Q: The target is the bacterial large ribosomal subunit protein uL24: MRIKKGDSVLIIAGDDRGKTGKVLKVFSNKNRAIVEGVNFIKRHTRQTRRAQKGGIIEKEAPVNLSNLLVFCPKCSSPTKVSFKVLEGETGEKPSKVRICRKCGEII

The starting binder is a nanobody: EVQLVESGGGLVQPGRSLTLSCAASGFTLSGYYTGWYRQAPGKQRELVAAIIVDMTKYADSVKGRFTISRDNAKNSIYLQMNSLRPEDTALYYCARARWEGGRWVVDVWGQGTQVTVSS

Co-folded model of the target and the binder:
């Protein structure tokens, strides 16, 4: 998976382009994620007046994974990701890790 | 209207400390790459420190002496400057940047606050 929970990401398209945040949840089967502080639903306040006991607060809505670019924790730059299969010597099955295309380190 | 307003500059002796503040209006700081730049007389404007999500970045010349922080409730960032040197004398700007064409490009500048380090 290119984008994982806990990643720091940059929004590269849409109304939130240029914003940054941490990935809170990934919906891999829908190609979407929830990013902290991004894509708040505010326009539905009047739709929630019948539930006015809790002013529906701002809540992050899912954004498309194609709109996200991962920050590499090593070089702190937005980066594309490649994948590498690691062969386990501990008797574990091979694992797949994400590699930062800018600095070559594991993300 | 999007604005960044710096404060806290002044004249200080070498070895002393100073805290700069930057208040943002018209946007939420925490969703953007923000930081501090400085420009000494006759020199190019250079990055001092930046904060991105939960990551910080510092120019090599200030590492270990300067600390950037963000207060989301006050929509402000700060620069704590310790062990000041005459070389830190500059006009300090708060800035917001966007990722454009594979690099960070500042799209909002503050007016700047002067820091002078002199005996």
């Amino acid at each position: 998976m290119r984008i994982k929970k806990g990643d720091s990401v940059l929004i590269i398209a849409g109304d939130d382009r240029g914003k940054t945040g941490k990935v809170l949840k990934v919906f891999s089967n829908k190609n979407r994620a929830i990013v902290e502080g991004v894509n708040f639903i505010k326009r539905h306040t009047r739709q929630t007046r019948r539930a006015q006991k809790g002013g529906i607060i701002e809540k992050e809505a899912p954004v498309n994974l194609s709109n996200l670019l991962v920050f590499c924790p090593k070089c702190s730059s937005p980066t594309k990701v490649s994948f590498k299969v690691l062969e386990g010597e501990t008797g574990e099955k091979p694992s797949k890790v994400r590699i930062c295309r800018k600095c070559g380190e594991i993300i | 209207e999007v604005q960044l307003v710096e404060s806290g500059g002044g004249l200080v002796q070498p070895g002393r400390s100073l805290t700069l503040s930057c208040a943002a209006s018209g946007f939420t700081l925490s969703g953007y790459y923000t930081g501090w730049y400085r420009q000494a007389p006759g020199k190019q404007r250079e990055l001092v420190a930046a904060i991105i999500v939960d990551m910080t970045k510092y120019a090599d010349s200030v590492k270990g002496r300067f600390t950037i922080s963000r207060d989301n409730a006050k929509n402000s960032i700060y620069l704590q400057m310790n062990s000041l040197r005459p070389e830190d004398t500059a006009l300090y700007y708060c800035a917001r940047a966007r990722w454009e064409g594979g690099r960070w490009v500042v799209d909002v500048w503050g007016q700047g606050t002067q820091v002078t380090v002199s005996s």

How does it sit on the target?

A: All structures and outcomes here are computed rather than measured, so real binding may differ. Numbering runs sequentially along each chain, not by an antibody scheme.

In the binder's CDR1, Gly31 makes a backbone-to-backbone hydrogen bond with target Thr20. In CDR2, Ile52 rests against target Thr20 and Phe71, Val53 covers target Ser8 and Thr20 through Lys22, Asp54 forms a salt bridge with that lysine, and Met55 meets target Phe71. In CDR3, Arg98 hydrogen-bonds to the backbone of target Arg17, while Glu100 pairs with its charge. Binder Trp99 lies against target Leu10 and Pro78, and binder Trp104 against target Phe71 and Pro78.

Q: I'm thinking about I52V in the binder. Is it worth it?

A: Probably, yes; a gain in binding is predicted. Valine keeps isoleucine's contacts with target Thr20 and Phe71, so a more compact nonpolar group may simply fit better. This mutant becomes the parent, the design on which substitutions are made and against which they are judged.

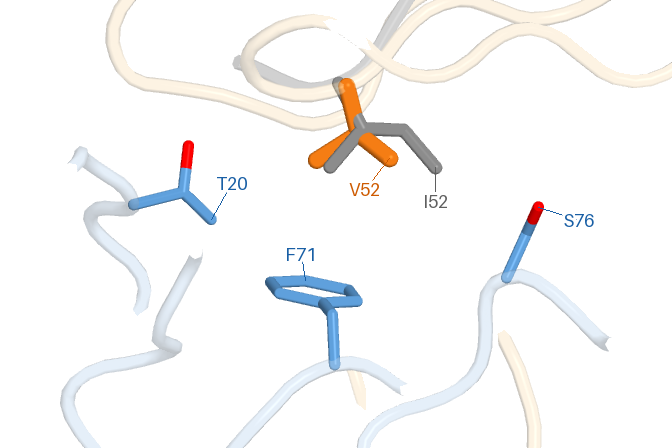
I52V is shown beside target Thr20, Phe71 and Ser76, with the old side chain gray, the new one orange and target residues blue. These views use one predicted model apiece and draw its polar contacts as dashes; the text counts only contacts that most of the models share.

Q: What would you anticipate from W99R?

A: A decline in predicted binding. Tryptophan lies against target Leu10 and Pro78, whereas the arginine mutant cannot be placed reliably. A flexible, charged side chain is probably a poor substitute for a broad ring on this nonpolar patch. The parent stays.

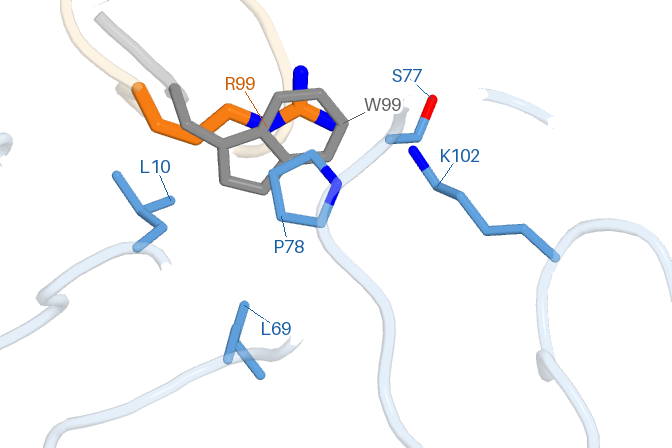
W99R is shown with target Leu10, Leu69, Pro78 and Lys102.

Q: If I drop W104V from the panel, would I miss a better binder?

A: No, binding is expected to fall. The CDR3 tryptophan reaches target Phe71 and Pro78, but valine makes no consistent contact. It is hydrophobic too, yet apparently too short to span the gap.

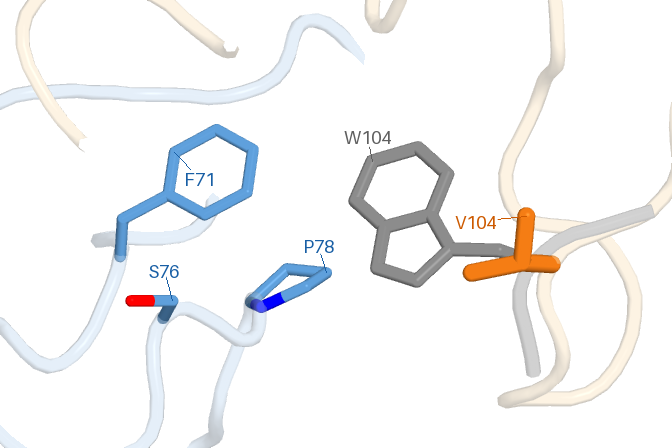
W104V is shown with target Phe71, Ser76 and Pro78.

Q: Does M55W together with G102Q impair binding?

A: Yes, severely, according to the prediction. In the parent, Met55 touches target Phe71 and Ser76, while Gly102 in CDR3 has no lasting contact. The mutant has no dependable bound arrangement, so contacts cannot explain the loss, and neither substitution can be blamed alone.

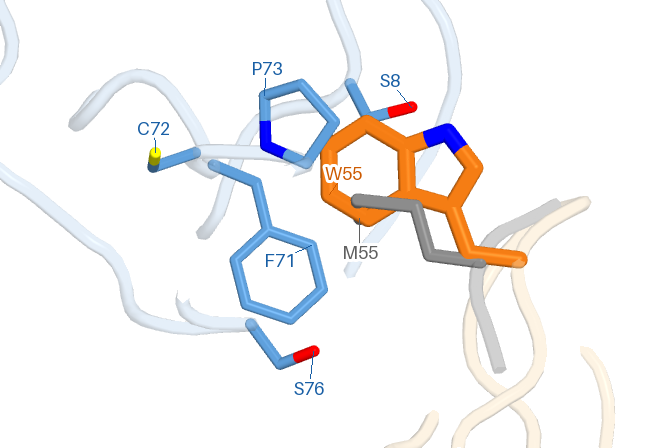
M55W is shown with target Phe71, Pro73 and Ser76.

Q: Does W99D leave binding intact?

A: No, a large loss is predicted. Where tryptophan covers target Leu10 and Pro78, aspartate yields no trustworthy placement. Removing the ring and bringing a charge to a nonpolar surface are both likely costs.

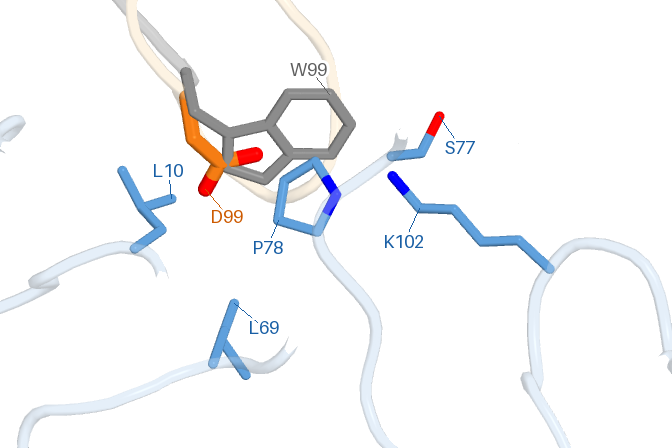
W99D is shown with target Leu10, Leu69, Pro78 and Lys102.

Q: Is S30G with R98Q worth trying?

A: Probably, yes; modelled binding improves. Binder position 30 only grazes target Thr20, as serine or glycine. In this parent Arg98 just brushes target Arg17 and Gly18, and glutamine does likewise. Removing a positive charge near Arg17 may help, though this pair alone cannot assign credit. Both substitutions join I52V in the parent.

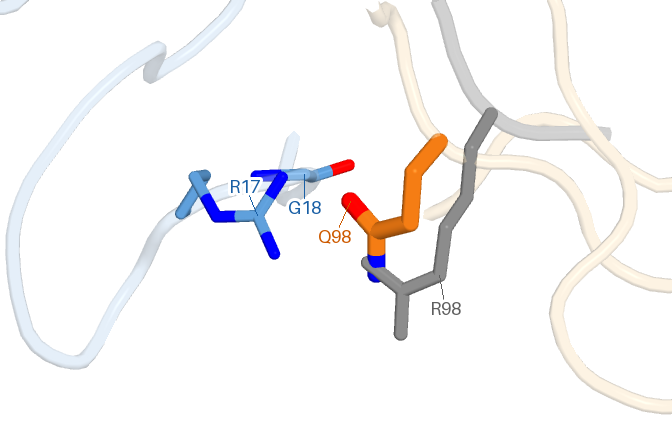
R98Q is shown with target Arg17 and Gly18.

Q: What outcome would you expect for Y32V?

A: A steep decline in predicted binding. The CDR1 tyrosine lies along target Gly18 and Lys19. Valine instead makes a backbone hydrogen bond to target Thr20, and binder Gly31 loses its backbone pairing with that residue. The ring may both supply contact and hold the loop in position.

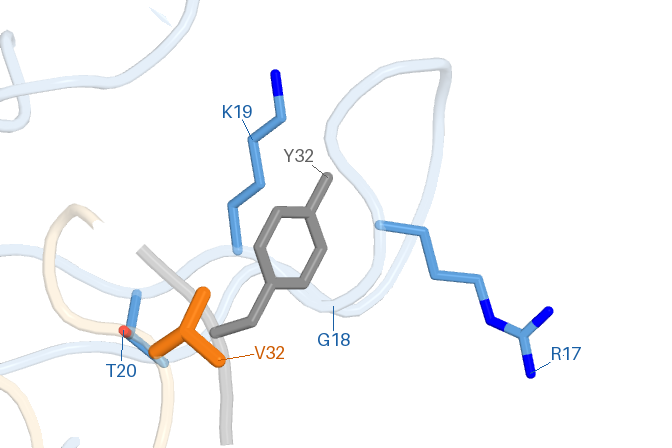
Y32V is shown with target Arg17, Gly18, Lys19 and Thr20.

Q: Would leaving out Y32S mean missing a better binder?

A: No, it is predicted to bind far worse. Serine gives up tyrosine's contacts with target Gly18 and Lys19 and scarcely reaches Thr20. Binder Trp104 also loses a contact that it makes with target Leu10 in the parent. A hydroxyl without the ring seems insufficient, and Tyr32 stays.

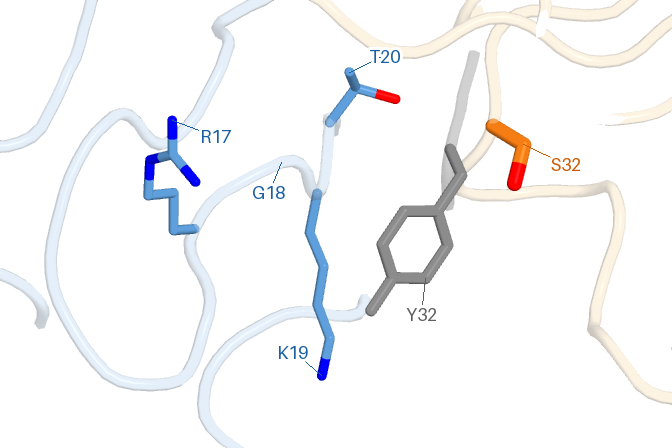
Y32S is shown with target Arg17, Gly18, Lys19 and Thr20.

Q: Does Q98R impair binding?

A: Yes, computed binding weakens. Glutamine sits lightly by target Arg17 and Gly18, while the restored arginine puts its positive charge close to that of Arg17, suggesting repulsion. Because binder Gly30 is unchanged, this mutant isolates a benefit from Gln98, which is retained.

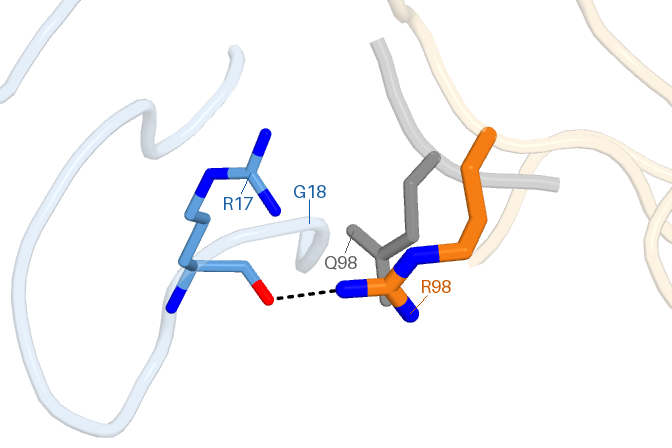
Q98R is shown with target Arg17 and Gly18.

Q: Is binding preserved with W99I?

A: No, it is expected to fall sharply. Tryptophan's contacts with target Leu10 and Pro78 give way to an uncertain placement. Isoleucine is uncharged, so charge cannot explain every loss at this position; the size and flat shape of the ring probably matter.

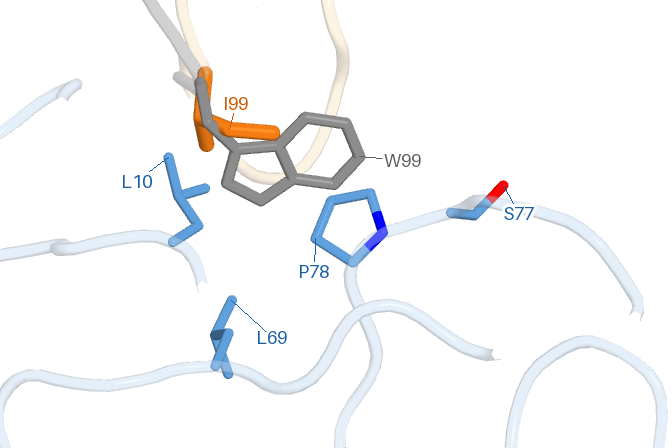
W99I is shown with target Leu10, Leu69, Ser77 and Pro78.

Q: I'm considering G31L. Is it worthwhile?

A: Probably, yes; a large gain is predicted. Leucine keeps glycine's backbone hydrogen bonds to target Thr20 and adds packing against target Lys19 and Gly37. Lysine has a long hydrocarbon stem and glycine leaves its backbone exposed, so together they plausibly offer a ledge for a nonpolar side chain. G31L is carried into the parent.

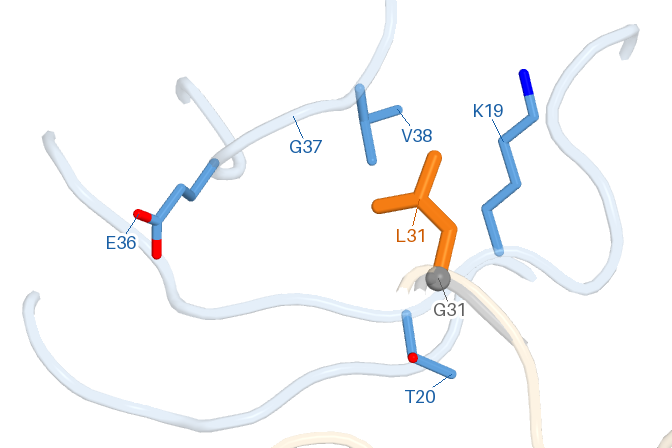
G31L is shown with target Lys19, Thr20 and Gly37.

Q: What would you anticipate from L31F?

A: A decline in modelled binding. Like leucine, phenylalanine touches target Lys19 and Gly37 and keeps the backbone bonds to Thr20. The contacts do not explain the difference, though a rigid ring may fit less comfortably.

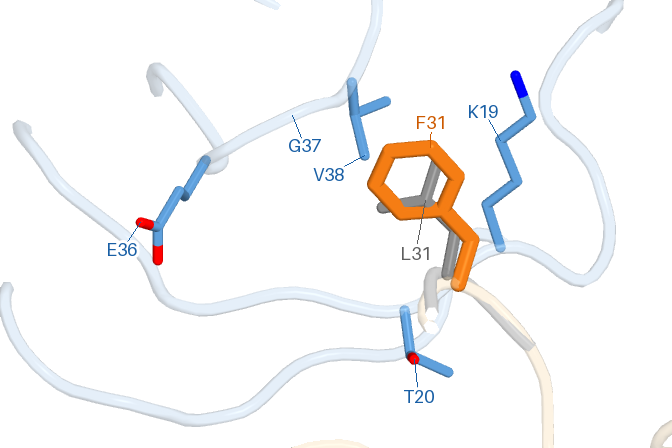
L31F is shown with target Lys19, Thr20 and Gly37.

Q: Would I lose a better binder by skipping V52N?

A: No, predicted binding is much weaker. Asparagine retains valine's contacts with target Thr20 and Phe71 and adds a hydrogen bond to Thr20, while binder Met55 gains contact with target Pro73. Those additions do not account for a loss. Possibly, taking a polar amide out of water beside Phe71 costs more than the bond repays.

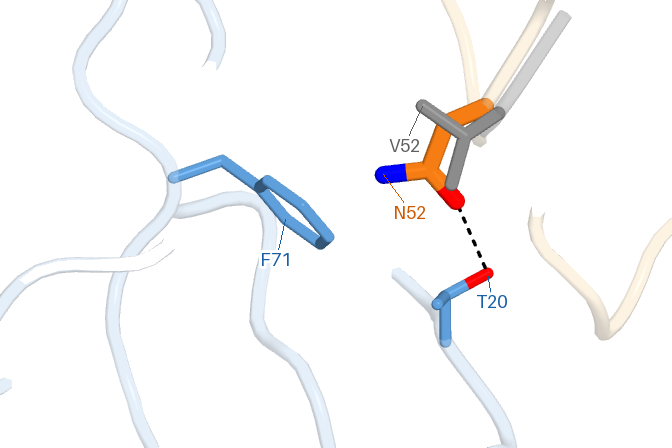
V52N is shown with target Thr20 and Phe71.

Q: Does combining M55I and W99F impair binding?

A: Yes, a loss is predicted. Isoleucine meets target Phe71 and Ser76 as methionine does, and phenylalanine meets target Leu10 and Pro78 as tryptophan does. With the same partners, the cause is unclear: either the branched chain or the smaller ring could be responsible. Neither is kept.

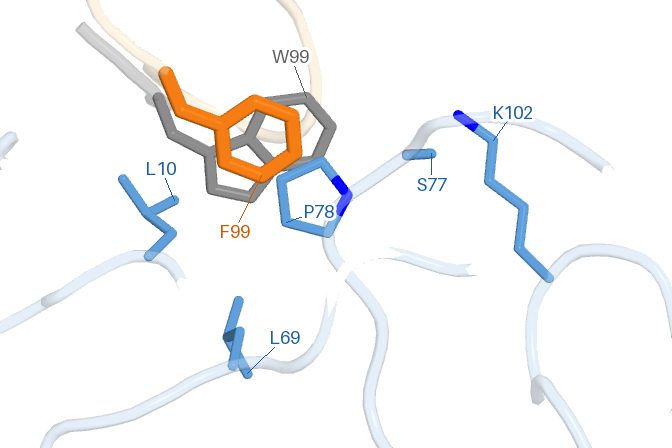
W99F is shown with target Leu10, Leu69, Pro78 and Lys102.

Q: Do V53T and Q98H together leave binding intact?

A: No, it is expected to weaken. Threonine keeps valine's contact with target Ser8 but trades Thr20, Gly21 and Lys22 for Phe71. Histidine loses glutamine's light touch on target Arg17 and Gly18, and the salt bridge from binder Glu100 to Arg17 disappears. Any of these changes could contribute, and the two substitutions cannot be separated.

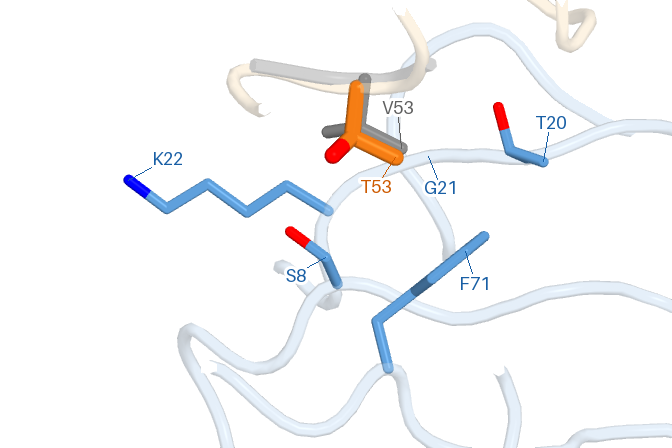
V53T is shown with target Ser8, Thr20, Gly21, Lys22 and Phe71.

Q: Is L31H worth a try?

A: Probably not; binding is predicted to fall. Histidine preserves leucine's contacts with target Lys19, Gly37 and Thr20 and adds a hydrogen bond to the Thr20 backbone. Binder Val53 meanwhile exchanges target Gly21 for Phe71. The polar ring may suit this surface less well than leucine, despite the extra bond.

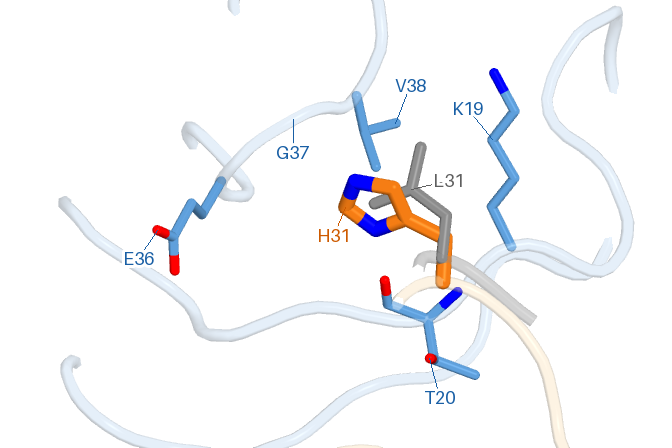
L31H is shown with target Lys19, Thr20 and Gly37.

Q: How would you expect L31E to fare?

A: Worse than the parent in computed binding. Glutamate keeps the backbone bonds to target Thr20 and still lies against Lys19, now with a salt bridge, but loses leucine's contact with Gly37. Charge pairs exposed to water often yield little, and this one apparently does not make up for the nonpolar fit.

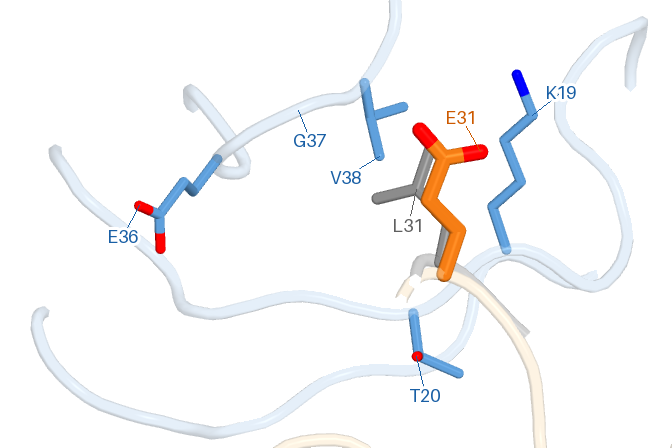
L31E is shown with target Lys19, Thr20, Glu36 and Gly37.

Q: If I drop the mutant with L31A and M55F, am I missing a better binder?

A: No, its predicted binding declines. Alanine holds on to target Lys19 and Thr20 but no longer reaches Gly37. Phenylalanine adds target Pro73 to methionine's contacts with Phe71 and Ser76, and binder Val53 trades target Gly21 for Phe71. The shorter side chain at 31 is a plausible cause, but it is not isolated. The parent stays.

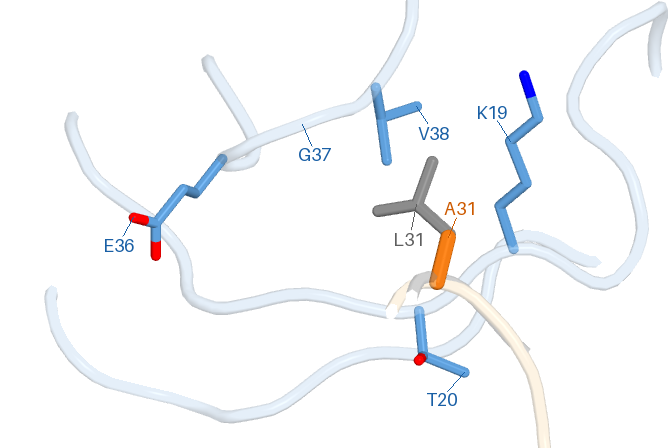
L31A is shown with target Lys19, Thr20 and Gly37.

Q: Which design ranks highest overall?

A: The one carrying S30G, G31L, I52V and R98Q. It is predicted to bind far better than the starting design, and its interface is modelled with confidence.

Its sequence is: EVQLVESGGGLVQPGRSLTLSCAASGFTLGLYYTGWYRQAPGKQRELVAAIVVDMTKYADSVKGRFTISRDNAKNSIYLQMNSLRPEDTALYYCARAQWEGGRWVVDVWGQGTQVTVSS

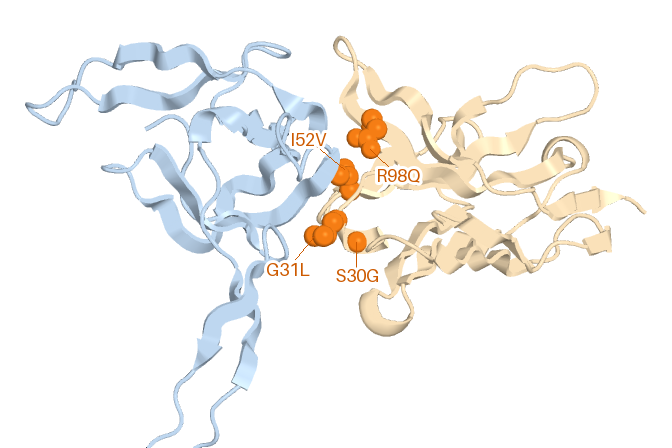
The whole final complex is shown with the target pale blue, the binder pale orange and the side chains that differ from the start as orange spheres.

Q: So what does this target want from a binder?

A: The predictions favor well-fitted nonpolar side chains around a backbone pairing between binder position 31 and target Thr20. Leucine is preferred at 31, against target Lys19 and Gly37, with binder Tyr32 alongside on target Gly18 and Lys19. A compact valine suits binder position 52, by target Thr20 and Phe71. Tryptophans at binder positions 99 and 104 cover the target patch of Leu10, Phe71 and Pro78, and neutral glutamine is favored over arginine at 98.

The best design also keeps the packing of Val53 and Met55 and the salt bridges from Asp54 and Glu100 to target Lys22 and Arg17. No mutant isolates their contributions, or that of Gly30.

The predictions argue against shrinking the binder's aromatic residues at 32, 99 and 104, placing positive charge beside target Arg17, or putting a ring at 31. They also disfavor trading nonpolar fit at 31 or 52 for an extra hydrogen bond or salt bridge.